This site on UDP-N-acetylglucosamine kinase from Domibacillus posed a mixed chemical problem: exposed leucine, methionine and tryptophan side chains lay among histidines and charged groups. A binder had to cover the greasy parts without stranding their polar neighbours. Every structure and binding effect here was a prediction from modelled interfaces, and none was measured.

Target sequence: MKKIVFISGASGAGKTTLCEVLTTRISPAYRYEIAGIDMDEVYKFVDRRFSSRYGEQLYKLARQNTGSLTNNFLQNGIHTVFIFGIEVYNKQYVREVLACVEMDAQTQVYHFTLTPPKSKIIERLMKRQNKVPHWFHMHLLERQHYYDAKWTVPIDNSSLTPPETIDIILQKVIKTKGTDAFFIKPE

The starting minibinder, and first lead: SDADFLSEADIRLLARSPAFRAAHRRFKAAHGLTPHGFDGSVEDEDALYEIYKAFLRRQLREARR

Here is the predicted structure of the unmutated complex.
């Protein structure tokens, strides 16, 4: 059974650390069964300072490349793919990724959003780079509206370690069906 | 860096307001900002950030009415 698991949240919410924990803790145990994609790494293939593409075009290309990479894993025996990224916080962006994936009626899609309080995000950013970046409030203001959407499962990871957070997500993925929110109706 | 100029409640109020969301999109378009905002592609980022904070303060006053 093919499973696609989206993990979204504002920058500083812990997504990069979770992707690392998934690949180092779970991949050795499951060996070729689970893949993790960090979208921050996908859009960095093209340096924006030297790109002739307008910014939104480059982010859309990164979503398409994420979808193509996901499809390649699913077609080659890696049947559970985790996608970590800020650029999957709304339904349109998720659909842009999925448009590049060959899905069938048995394919399950899950969406989770990391929702630590602002104070925890600030704490992590201050430790990481000793300042809060100019984009911080803009990112929160753009994304928080979707935290209450019915098609995502919010996870406040403020009191959880990265392994605990991954374990909670995996238990939900194992025990529950995915959402139908991103599927286009059949004819 | 002004991490505290908007409280958690202020962010929740603004983010859930359709009027703010429309004004926010217009602000980004008027200033050539991408959906990622301050990603290093805009000259004079510090000056634009001060304009952005003033915009947010105005929007917060409007939303509290």
């Amino acid at each position: 059974m093919k499973k696609i698991v989206f993990i979204s949240g504002a920058s500083g919410a812990g997504k990069t650390t979770l992707c690392e924990v998934l690949t180092t803790r779970i991949s050795p145990a499951y060996r070729y069964e689970i893949a993790g994609i960090d979208m921050d790494e996908v859009y960095k293939f093209v340096d924006r300072r030297f790109s002739s593409r307008y910014g939104e075009q480059l982010y859309k290309l990164a979503r398409q490349n994420t979808g193509s990479l996901t499809n390649n894993f699913l077609q080659n025996g890696i049947h559970t793919v985790f996608i970590f990224g800020i650029e999957v916080y709304n339904k349109q962006y998720v659909r842009e990724v999925l448009a590049c994936v060959e899905m069938d009626a048995q394919t399950q899609v899950y969406h989770f959003t990391l929702t630590p309080p602002k104070s925890k995000i600030i704490e992590r950013l201050m430790k990481r780079q000793n300042k809060v970046p100019h984009w911080f409030h803009m990112h929160l203001l753009e994304r928080q509206h979707y935290y209450d959407a019915k098609w995502t499962v919010p996870i406040d990871n403020s009191s959880l370690t990265p392994p605990e957070t991954i374990d909670i997500i995996l238990q939900k993925v194992i025990k529950t069906k995915g959402t139908d929110a991103f599927f286009i109706k059949p004819e | 860096s002004d991490a505290d100029f908007l409280s958690e409640a202020d962010i929740r109020l603004l983010a859930r307001s359709p009027a703010f969301r429309a004004a926010h999109r217009r602000f980004k378009a008027a200033h050539g900002l991408t959906p990622h905002g301050f990603d290093g592609s805009v000259e004079d980022e510090d000056a634009l950030y001060e304009i952005y904070k003033a915009f947010l303060r105005r929007q917060l006053r409007e939303a509290r009415r």

Mutations always refer to the binder, and residues numbered above 65 belong to the target.

## Variant 1: D4→I/I11→H/D39→E

This variant came out behind the start in the prediction. In helix 1, I11 had rested against the target's K118, L140 and L141, and histidine kept only the leucines. Lengthening loop residue D39 cost its salt bridge to target R48 and hydrogen bond to target Y59. A new backbone hydrogen bond from I4 to H137 apparently could not compensate.

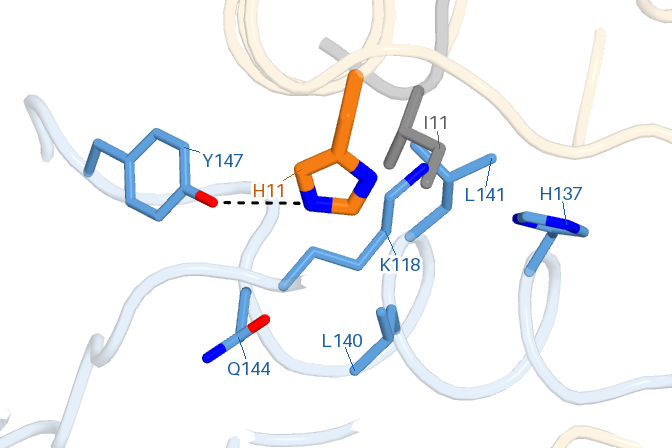
I11→H near target K118, L140 and L141, with the old side chain gray, the new one orange and target residues blue. Each close-up shows one of several predicted models, with close polar atoms joined by dashes; a bond that most other predictions lack is treated as absent in the text.

## Variant 2: D4→K/F5→Y/I11→T

The prediction put this one far behind. Loop residue Y5 preserved the contact with target H137, while K4 found no lasting partner. T11 only grazed K118 and L141, suggesting that threonine was too small and polar for isoleucine's job.

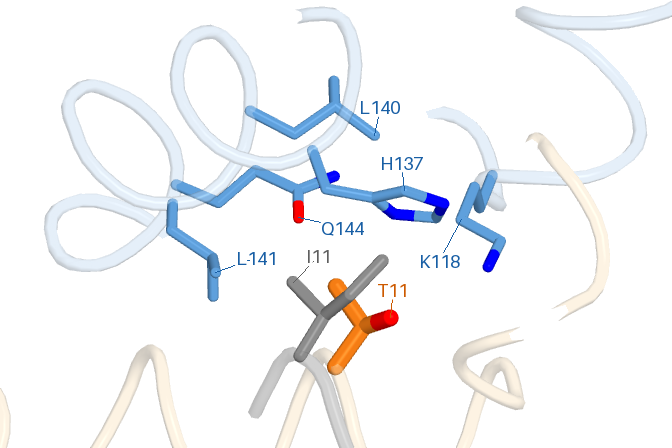
I11→T beside target K118, L140 and L141.

## Variant 3: A15→Y/H36→R

This pair also came out far behind in the prediction. Tyrosine in helix 1 hydrogen-bonded to target D148 but gave up alanine's contact with L141, perhaps for lack of room. In the central loop, arginine reached target F50 and Y59 but lost histidine's hydrogen bonds to E87 and H139.

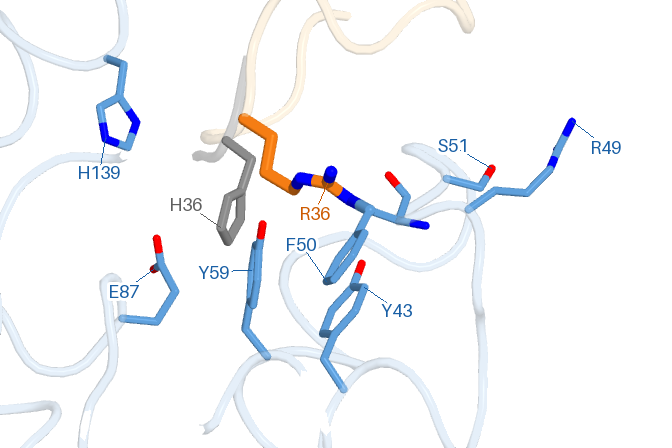
H36→R among target F50, Y59, E87 and H139.

## Variant 4: L14→W/G37→I

The start stayed ahead of this variant in the prediction. W14 met the same target residue as leucine, L141, and I37 hardly reached the target. The extra bulk gained them little, though the contacts did not explain the decline.

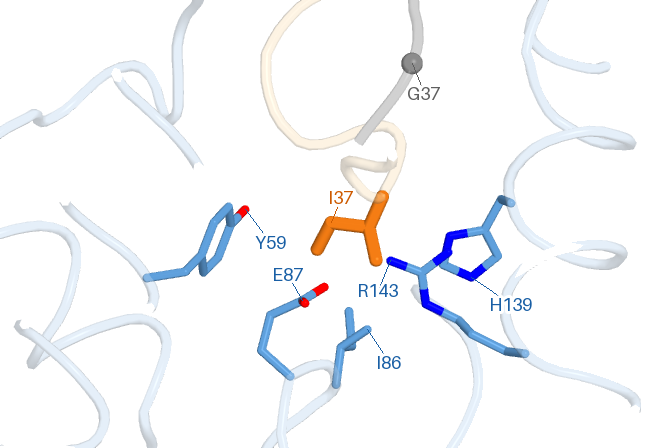
G37→I near target H139 and R143, with the old binder laid onto the new pose.

## Variant 5: G37→A/L56→I

These mutations came out ahead in the prediction, making this the current lead. Their own contacts did not show why: A37 still only brushed target M138, and I56 in helix 3 still sat against L141. Elsewhere, binder L6 joined the cover over L141, and R12 replaced R16 as the salt-bridge partner of D148.

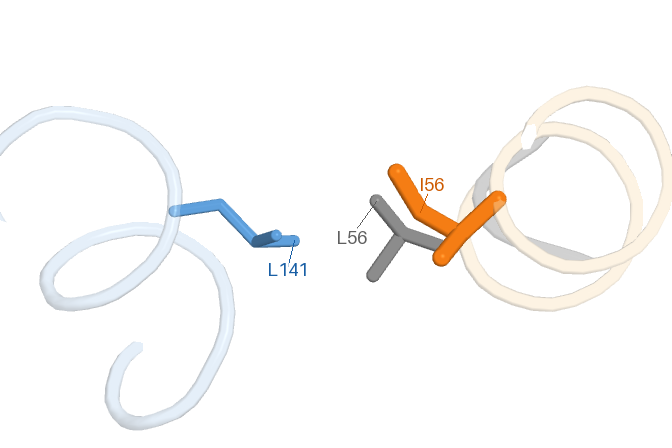
L56→I next to target L141.

## Variant 6: E8→D/H36→N

In the prediction, this variant fell behind the current lead. The shorter acid in helix 1 lost contact with target P117 and a hydrogen bond to the K118 backbone. N36 exchanged contact with target S52 for a hydrogen bond to target Y59. Either mutation could have been responsible.

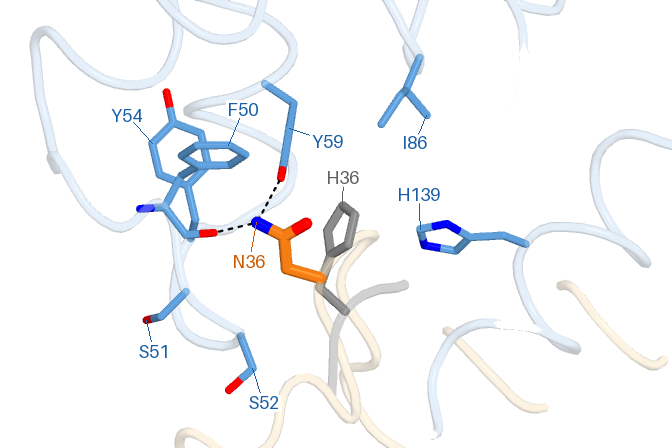
H36→N near target S52 and Y59.

## Variant 7: R12→L/Y49→D

The predicted result was far behind, and the binder took a different pose. Leucine in helix 1 lost R12's contact with target Q144 and salt bridge to D148. D49 in helix 3 hydrogen-bonded to H134 and W135, but bonds made in another pose said little about the original fit.

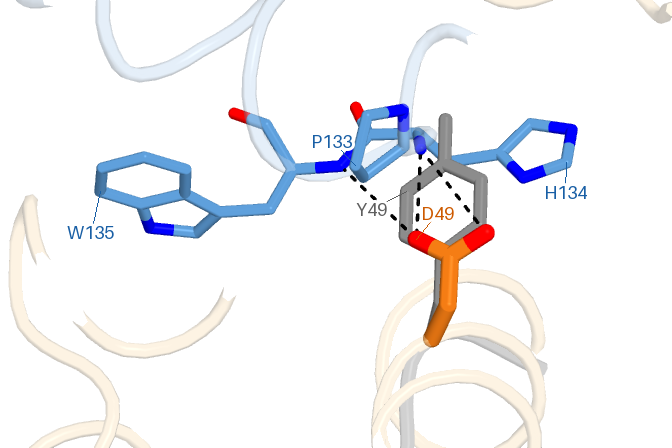
Y49→D by target P133, H134 and W135, with the old binder laid onto the new pose.

## Variant 8: E8→R/R21→G/A37→S

This trio landed far behind in the prediction. R8 lost the hydrogen bond to target K118, plausibly because arginine cannot accept one and shares lysine's charge. G21 gave up contact with H145 and may have loosened helix 2. S37 remained marginal.

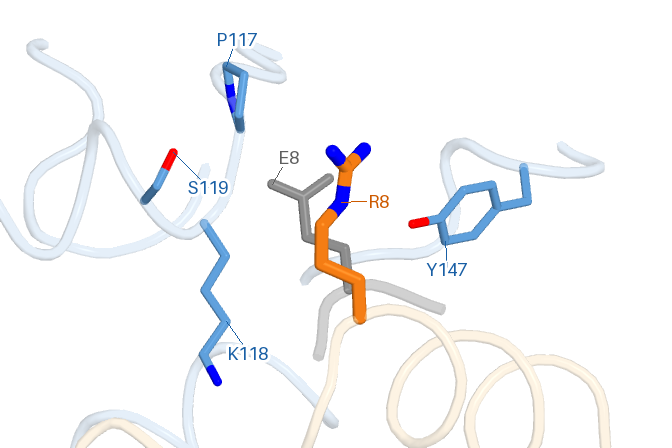
E8→R beside target P117 and K118.

## Variant 9: R16→H/P35→R

This combination came out ahead in the prediction and became the current lead. R16 in helix 1 no longer had a steady partner, whereas histidine lay against target H145 and hydrogen-bonded to D148. In the loop, R35 formed salt bridges with target E56 and E87, although it also approached the like charges of target R63 and R143. Either mutation could have supplied the gain.

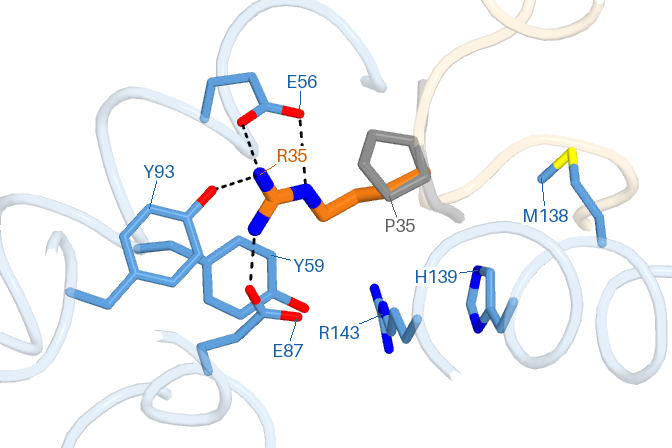
P35→R among target E56, E87, Y93 and R143.

## Variant 10: E8→D/I11→M

The prediction placed this one about level with the current lead, which was retained. M11 reproduced isoleucine's contacts with target K118, L140, L141 and Q144, suggesting that another sizeable hydrophobic residue could serve. D8 again lost the backbone hydrogen bond, while binder D4 picked up a salt bridge to K118.

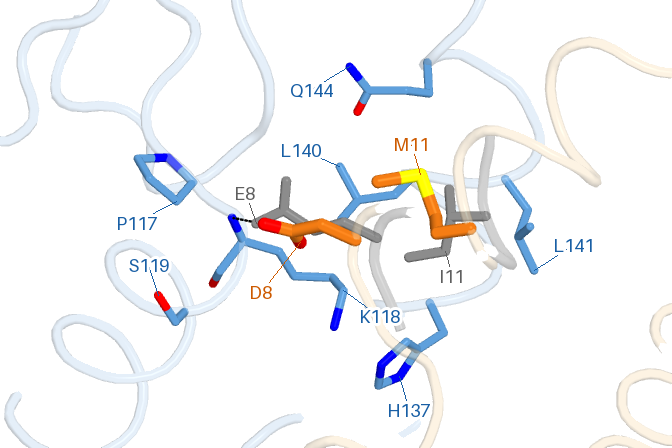
I11→M and E8→D near target K118, L140 and L141.

## Variant 11: I11→S/K28→L/L33→M

These mutations came out behind in the prediction. Like threonine, serine at 11 only skimmed the target's hydrophobic patch. L28 in helix 2 kept contact with M138 but lost lysine's salt bridge to E142, and loop residue M33 added little.

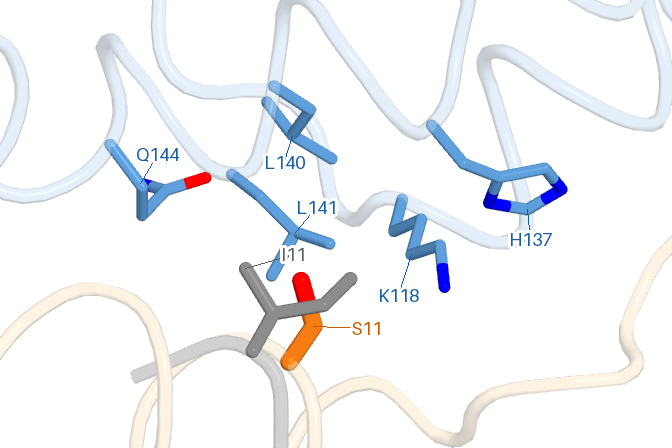
I11→S facing target K118, L140 and L141.

## Variant 12: K28→L/R35→P/F38→Q

This variant moved ahead in the prediction and took over as the current lead. L28 again stayed on target M138, but now binder R25 supplied the salt bridge to E142. Restoring proline removed R35's salt bridges along with its possible repulsions, and its backbone hydrogen-bonded to R143. Loop residue Q38 largely gave up phenylalanine's contacts with H134, W135 and M138. With so much lost, the contacts explained the gain only partly.

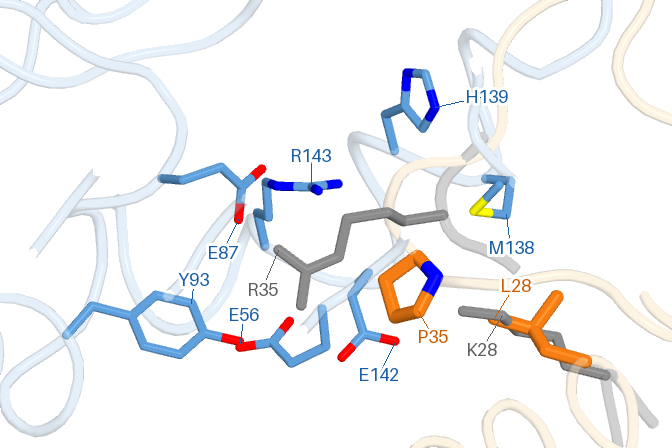
R35→P and K28→L near target E87, M138, E142 and R143.

## Variant 13: E8→D/H16→R

The current lead remained ahead of this pair in the prediction. D8 preserved glutamate's contacts this time, while R16 traded target H145 and the D148 hydrogen bond for contact with Y147. That made the loss of histidine the likelier cause.

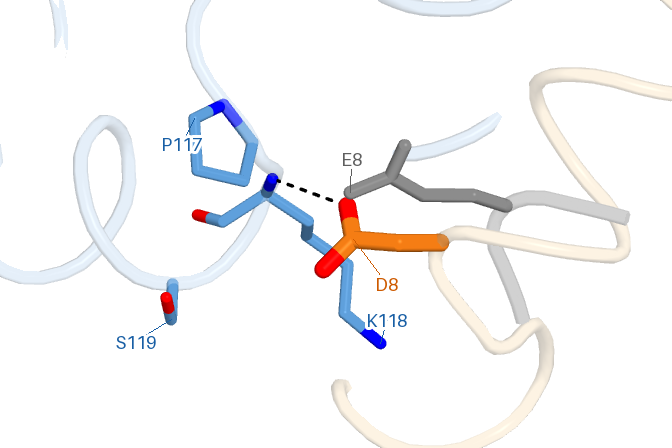
E8→D next to target P117 and K118.

## Variant 14: A15→M/D46→S

This variant finished far behind in the prediction. Like tyrosine, methionine at 15 left target L141 for Q144 and H145, and binder I11 lost contact with L140, hinting that bulk displaced helix 1. In helix 3, S46 also lost aspartate's hydrogen bond to H134.

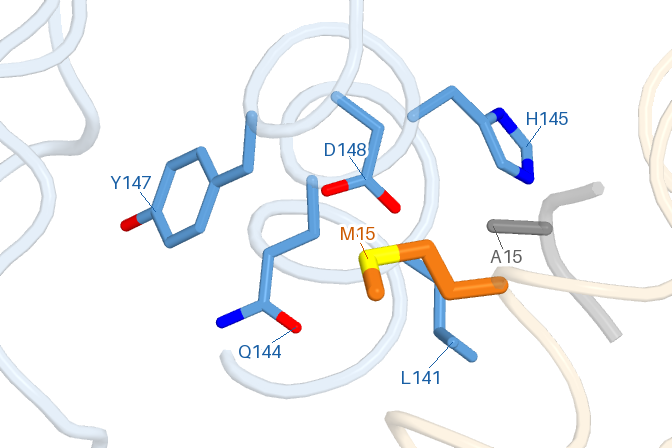
A15→M among target L141, Q144 and H145.

## Variant 15: F20→V/H24→R

The prediction left this one far behind, with no reliable binding pose. In helix 2, F20 had covered target L141, and H24 had lain against M138 and E142. Shrinking one and lengthening the other may have disrupted the centre of the interface, but the new contacts could not be trusted.

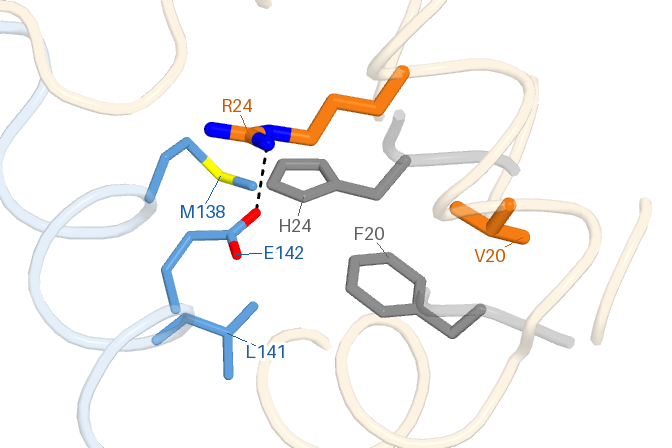
H24→R and F20→V near target M138, L141 and E142.

## Variant 16: L6→E/E8→D/L48→S

These mutations came out far behind in the prediction. Loop residue E6 kept its backbone hydrogen bond to target K118 but lost leucine's contacts with H137 and L141, and S48 in helix 3 no longer reached W135. D8 retained its hydrogen bond, so lost hydrophobic cover seemed the likelier cause.

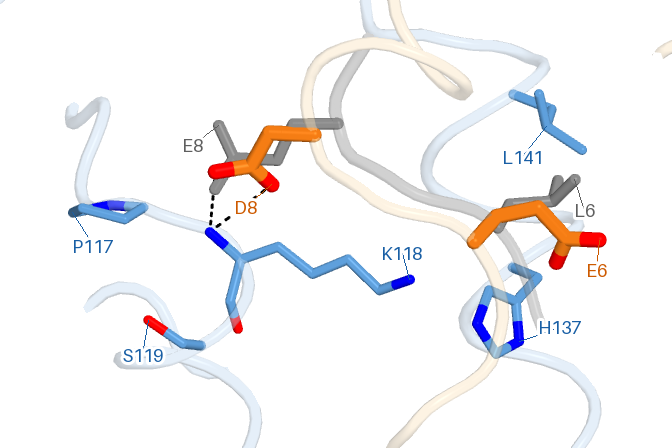
E8→D and L6→E near target K118, H137 and L141.

## What the predictions favored

Variant 12 was the best overall and came out far ahead of the start in the prediction, carrying R16→H/K28→L/G37→A/F38→Q/L56→I.

Its sequence: SDADFLSEADIRLLAHSPAFRAAHRRFLAAHGLTPHAQDGSVEDEDALYEIYKAFIRRQLREARR

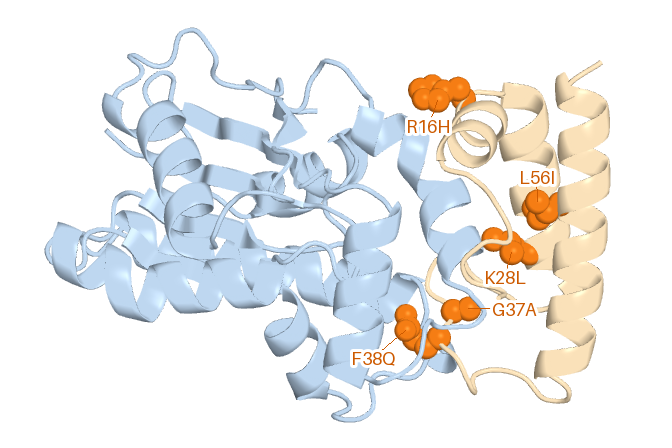
The final complex, with the target pale blue, the binder pale orange and side chains that differ from the start as orange spheres.

The predictions favored hydrophobic cover over target L141, supplied by binder L6, I11, L14, A15, F20 and I56. Position 11 suited isoleucine or methionine, while 15 seemed to need a small side chain. Binder H24, L28 and Y52 covered target M138, and L48, Y49 and Y52 lay against W135.

Around that core, the favored design paired polar groups: binder R12 and H16 with target D148, R25 with E142, H36 with E87, D46 with H134, and an acid at 8 with the K118 backbone.

The predictions argued against polar residues at 6, 11 and 48, bulk at 15, a positive charge at 8, and replacing F20 and H24 together. Because every variant combined mutations, these preferences remained inferences about individual positions.